# Side-chain swaps in a minibinder against a bacterial dehydratase

The target was a bacterial dehydratase: MPGPGKTFDELSLGQVFLGGPRHVSRADIATFATVSGDHTALHCDDAYAATTPFRGVVAHGVLNLAVATGLAYDTGAFEGTVLAVRSMDVRFDRPVRPGDELRLRLKVLELDQRPKPDRGRVAFDVQLKNQEGRVVLSGRWSLLIRRQSG

The starting minibinder had the sequence: MRLKLEAEIPEDEFKAAGFEPEKEEEENSKVITERNEKKNTYRAIGYFSGDDSEALFKFLRKYSPFIV

All structures and binding effects described here were computed, and none was tested by experiment.

Design 1. Following the swap of L to A at position 5, the binder was predicted to bind more weakly. In the binder's first strand, L5 had rested against target V90 and F92. The variant could not be placed reliably, but alanine was probably too short to cover this hydrophobic patch. The starting design remained the incumbent, the best so far.

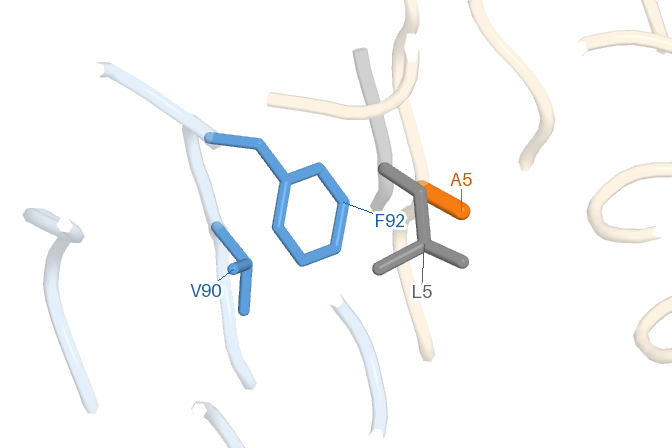
L to A at position 5, overlaid on the earlier pose near target V90 and F92, with the old side chain gray, the new one orange and target residues blue. Only one of the repeated predictions is pictured each time, with dashes for its possible hydrogen bonds; the text goes by what most predictions agree on, which may be fewer bonds.

Design 2. The mutant with V to W at position 68 was expected to bind about as avidly as the incumbent, and was not kept. The binder's terminal V68 had nestled against target F54, V58 and P95, with a backbone hydrogen bond to target N64. Tryptophan offered more nonpolar surface, but the model left open whether it found a use.

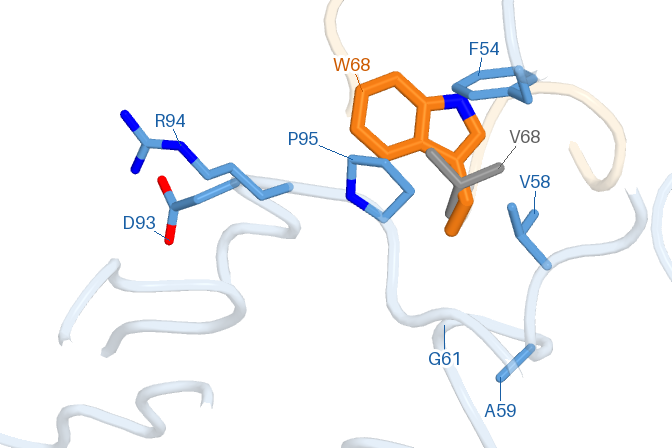
V to W at position 68, with target residues including F54, V58 and P95.

Design 3. Following the swap of R to E at position 2, the modeled complex was less stable. Binder R2 had paired its backbone with R86 and M88 of a target strand while lying against S87. The variant's pose was uncertain. Because glutamate can make the same backbone bonds, suspicion fell on the side chain and its reversed charge.

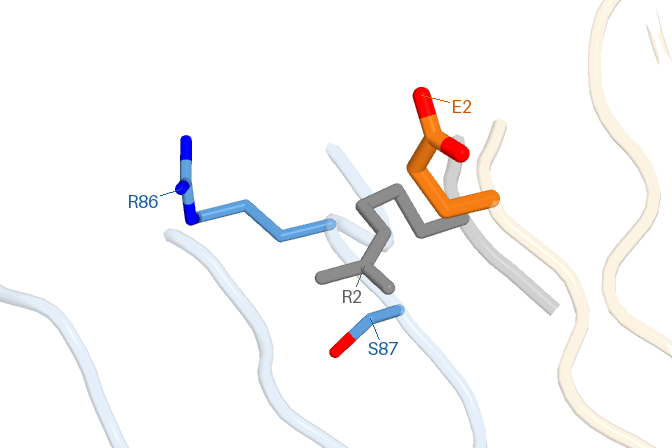
R to E at position 2, with target R86 and S87.

Design 4. In silico, R to K at position 2 left affinity about unchanged, and arginine stayed. No dependable pose showed whether lysine took over the contact with target S87. Still, the contrast with glutamate suggested that a long, positively charged side chain suited this position.

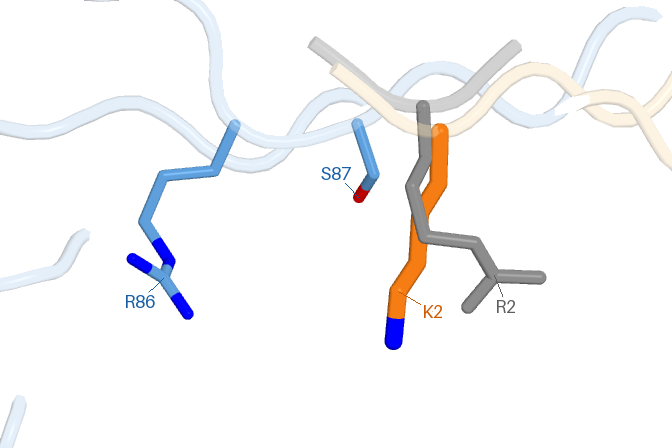
R to K at position 2, with target R86 and S87.

Design 5. With S to D at position 49, the binder was predicted to bind about as strongly as before. S49, in the binder's fourth strand, had made no lasting contact with the target, and the variant's placement was unresolved. The added charge brought no evident benefit and was not retained.

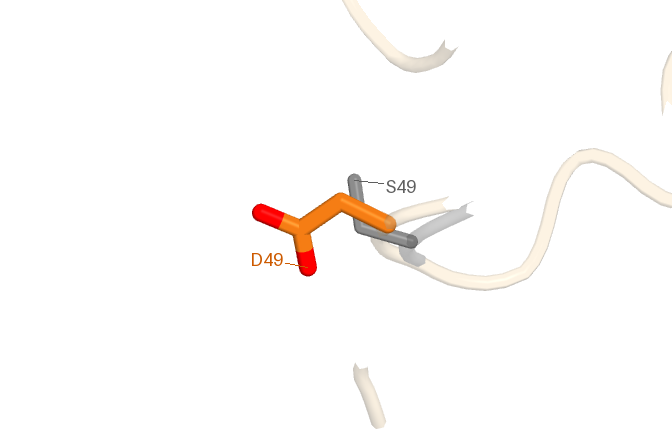
S to D at position 49, with no target residue near enough to show.

Design 6. The mutant with F to L at position 19 was expected to bind more avidly, and became the incumbent. Neither residue in this binder loop touched the target consistently, and binder V68 actually lost its backbone hydrogen bond to target N64. The contacts did not explain the gain, which may have arisen within the binder's own fold.

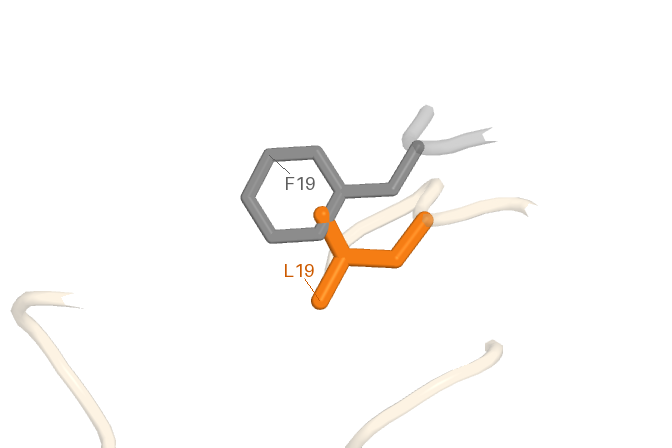
F to L at position 19, with no target residue close by.

Design 7. After the swap of A to F at position 7, the complex was computed to be less stable. A7 lay in the binder's first strand without steadily engaging the target. The bulky ring may have been hard to accommodate in this version of the binder, though no reliable pose confirmed that. Alanine stayed.

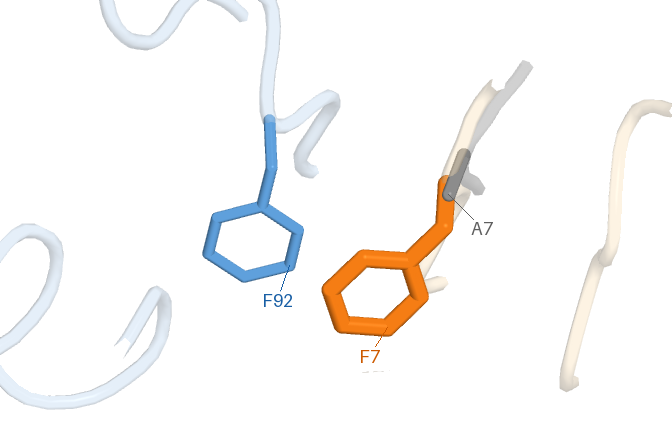
A to F at position 7, with target F92.

Design 8. In silico, R to I at position 2 together with E to D at position 6 lowered affinity. Binder R2 had lain against target S87, near the like charge of R86. Binder E6 had leaned on target R91 and bonded through its backbone to V90 and F92. One swap removed a charge and the other shortened a side chain's reach, but the pose was uncertain and neither could be blamed alone.

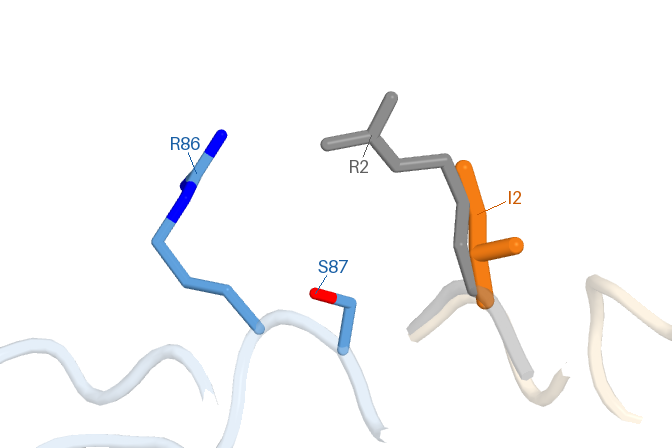
R to I at position 2, with target R86 and S87.

Design 9. Following the swap of V to L at position 68, the binder was predicted to bind more weakly. Valine had fitted against target F54, V58 and P95, whereas the variant had no settled pose. Since the still larger tryptophan had been tolerated, bulk alone was no explanation, and shape may have mattered more. Valine stayed.

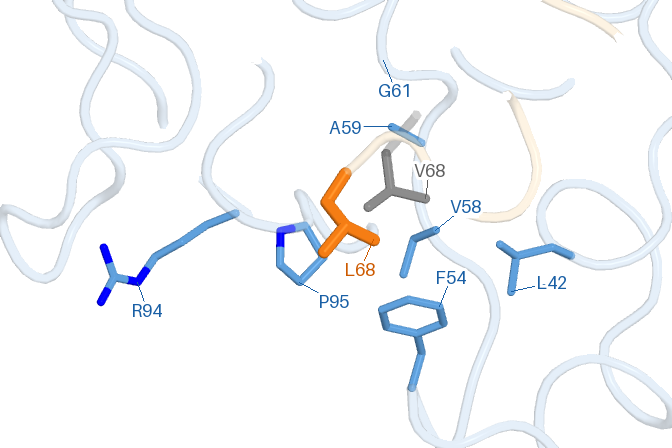
V to L at position 68, with target residues including F54, V58 and P95.

Design 10. The mutant with P to E at position 65 was expected to bind more avidly than the incumbent, and replaced it. In the binder's final loop, proline had only grazed target L42 and F54. Glutamate formed a hydrogen bond to target Y48. A carboxylate is a good partner for a tyrosine hydroxyl, and trading a marginal touch for this bond plausibly accounted for the gain.

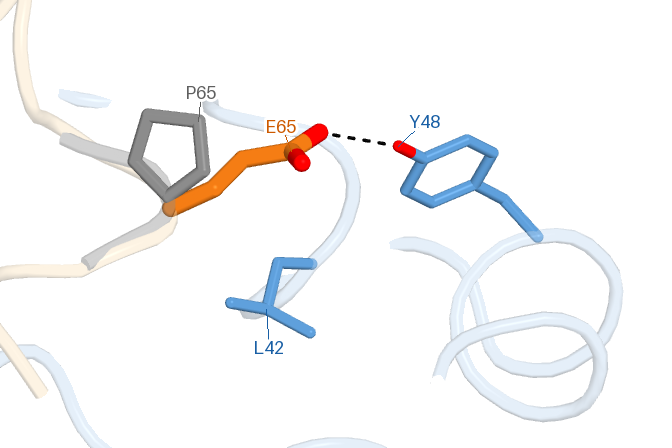
P to E at position 65, with target L42 and Y48.

Design 11. Following A to F at position 7 and Y to E at position 47, the modeled complex was more stable, and both swaps were kept. Binder F7 now met target F92, an aromatic contact that alanine had lacked, and binder V68 regained its backbone bond to target N64. Position 47, in the fourth strand, had no steady target contact before or after. F7 had been unfavorable in design 7, so its value may have depended on E47 or on the newly acquired E65.

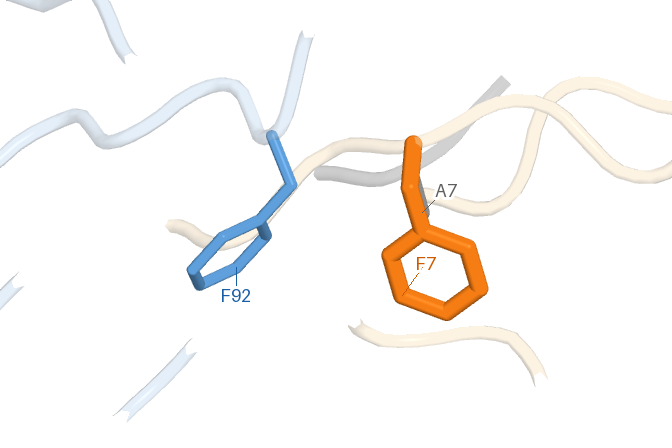
A to F at position 7, with target F92.

Design 12. In silico, R to E at position 2 with L to I at position 5 lowered affinity sharply. In the incumbent, binder R2 formed a salt bridge with target D89. Glutamate preserved the backbone pairing and the contact with target S87, but lost that bridge. Binder I5, branched closer to the backbone than leucine, still touched target F92 but no longer V90. Both losses may have contributed.

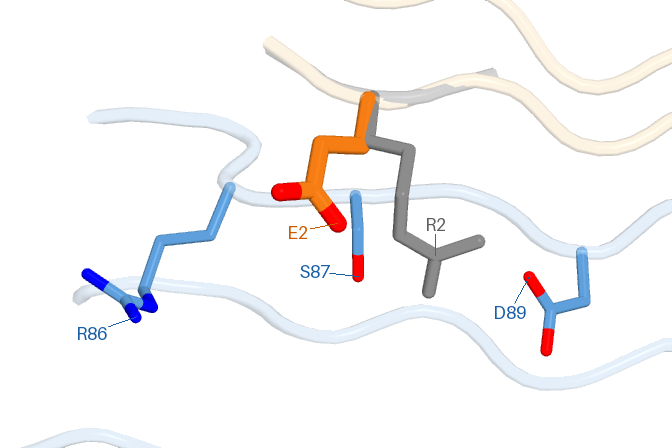
R to E at position 2, with target R86, S87 and D89.

Design 13. With D to N at position 12, the binder was predicted to bind about as strongly as before. Neither side chain reached the target steadily from the binder's first helix, so this charge appeared to matter little. The incumbent stood.

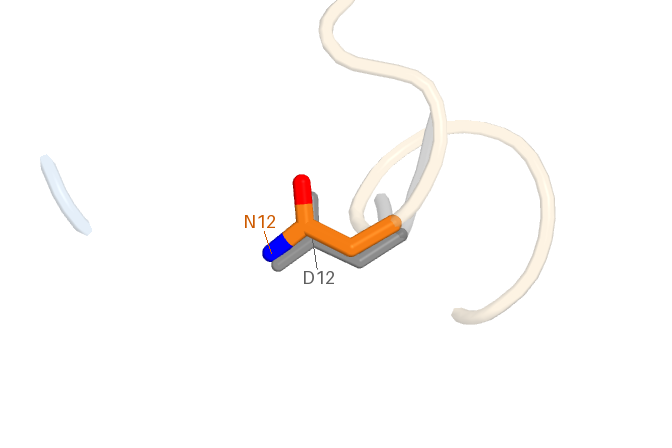
D to N at position 12, with no target residue within range.

Design 14. The mutant with R to I at position 2 was expected to bind less avidly than the incumbent. Isoleucine kept the backbone bonds to target R86 and M88 but gave up both the contact with S87 and the salt bridge to D89. Elsewhere, binder E65 ceased to rest against target Y48. Strand pairing alone apparently did not supply all that this position could offer.

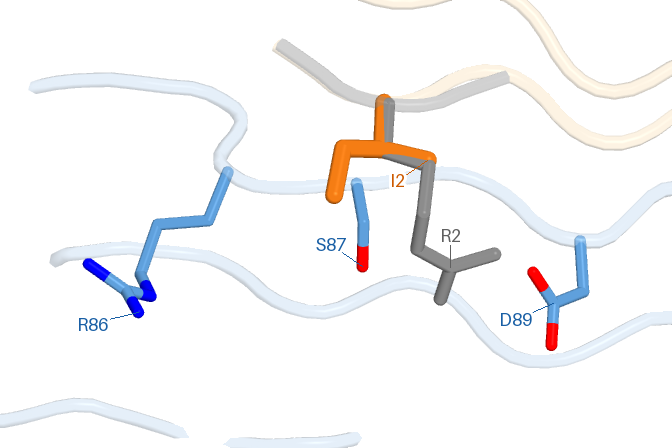
R to I at position 2, with target R86, S87 and D89.

Design 15. Following L to F at position 3 and I to V at position 67, the complex was computed to be far less stable. In the binder's first strand, L3 had only brushed target M88 and V90. Near the other end, binder I67 had touched target F92 and made a backbone bond to G61. Phenylalanine might have crowded the strand, and valine might have fallen short of F92, but without a trustworthy pose or separate swaps the cause remained open.

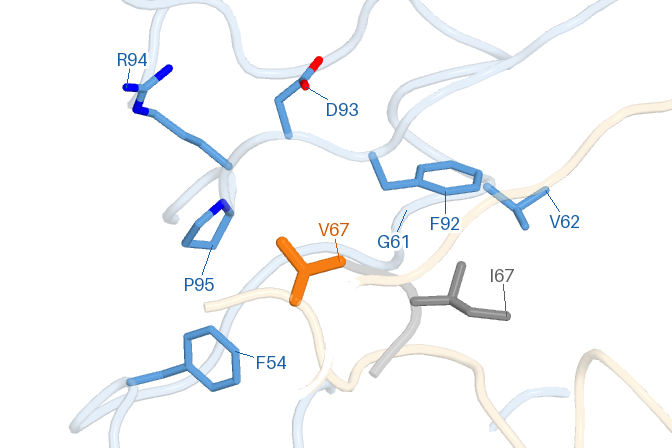
I to V at position 67, overlaid on the earlier pose, with target residues including G61 and F92.

Design 16. In silico, R to Q at position 2 lowered affinity. Glutamine retained the backbone bonds to target R86 and M88 and the contact with S87, losing only the salt bridge to D89. This was the clearest sign that positive charge mattered here, and it agreed with the earlier tolerance of lysine. Arginine stayed.

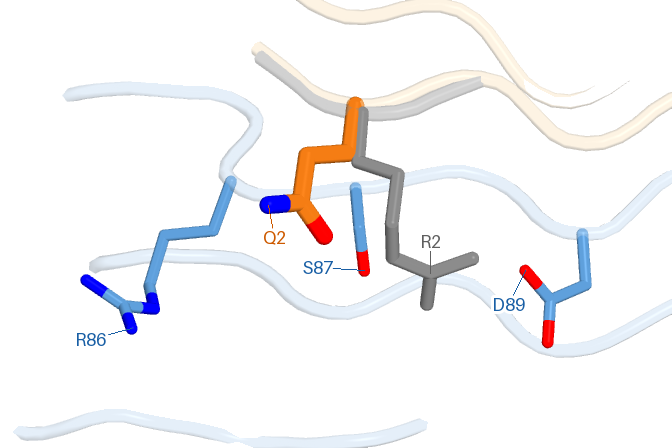
R to Q at position 2, with target R86, S87 and D89.

Design 17. Following T to V at position 33, I to V at position 45, D to A at position 52 and F to Q at position 57, the binder was predicted to bind more strongly, and all four were kept. These sites lay in the binder's third strand, fourth strand, a loop and second helix, respectively. None contacted the target steadily before or after. An effect through the fold was possible, but no single swap could be credited.

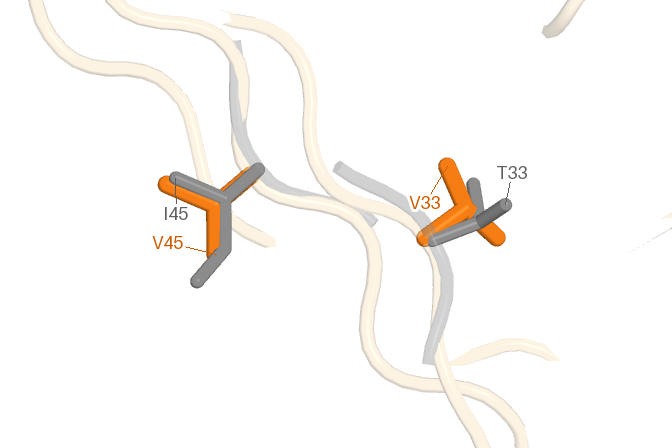
T to V at position 33 and I to V at position 45, with no target residue near enough to show.

Design 18. The mutant with K to E at position 23, E to Y at position 47, Q to F at position 57 and E to P at position 65 was expected to bind far less avidly. The swap at 23, in the binder's second strand, was new, while the others restored starting residues. Only binder E65 had steadily engaged the target, resting on Y48 and hydrogen bonding to it. Proline could not supply that side-chain bond, but the variant's pose was unresolved and the other swaps may have shared the blame.

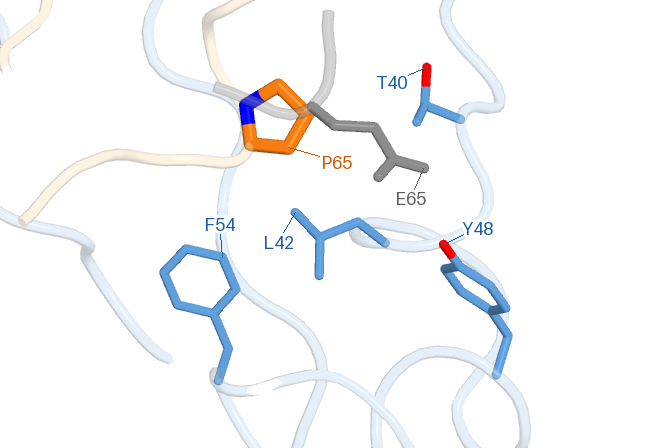
E to P at position 65, with target T40, L42, Y48 and F54.

Design 17 was the best overall and was predicted to bind far more strongly than the starting design. It carried F7, L19, V33, V45, E47, A52, Q57 and E65, and its interface was modeled with confidence.

Its sequence was: MRLKLEFEIPEDEFKAAGLEPEKEEEENSKVIVERNEKKNTYRAVGEFSGDASEALQKFLRKYSEFIV

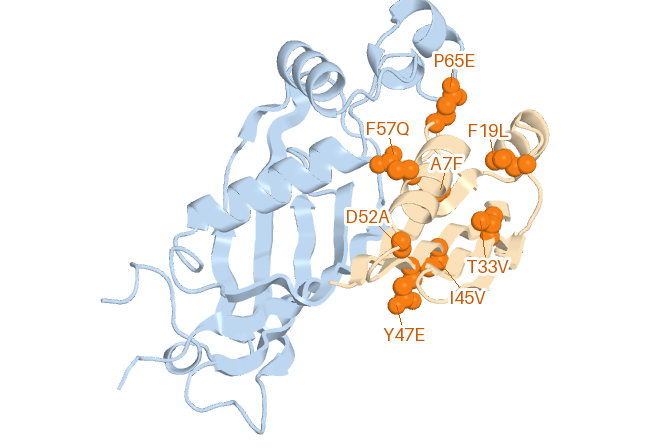
The final complex, with the target pale blue, the binder pale orange and the side chains that differ from the start as orange spheres.

The predictions favored a binder whose first strand paired, through positions 2, 4 and 6, with the target backbone from R86 to F92. Along that strand they favored a positive side chain at 2, within reach of target D89, and leucine at 5 to cover target V90 and F92. Phenylalanine at 7 added contact with F92, although it appeared in a gain only alongside E47 and E65. Binder E6 and E8 formed salt bridges with target R91 in the final model.

At the binder's other end, the models favored glutamate at 65 for target Y48. They retained isoleucine at 67 against target G61 and F92, and valine at 68 against target F54, V58 and P95. They disfavored neutral or acidic residues at 2, alanine at 5 and leucine at 68, and strongly disfavored the pairings of E2 with I5 and F3 with V67. Some predicted gains came from positions away from the target, so the supporting fold also appeared to count.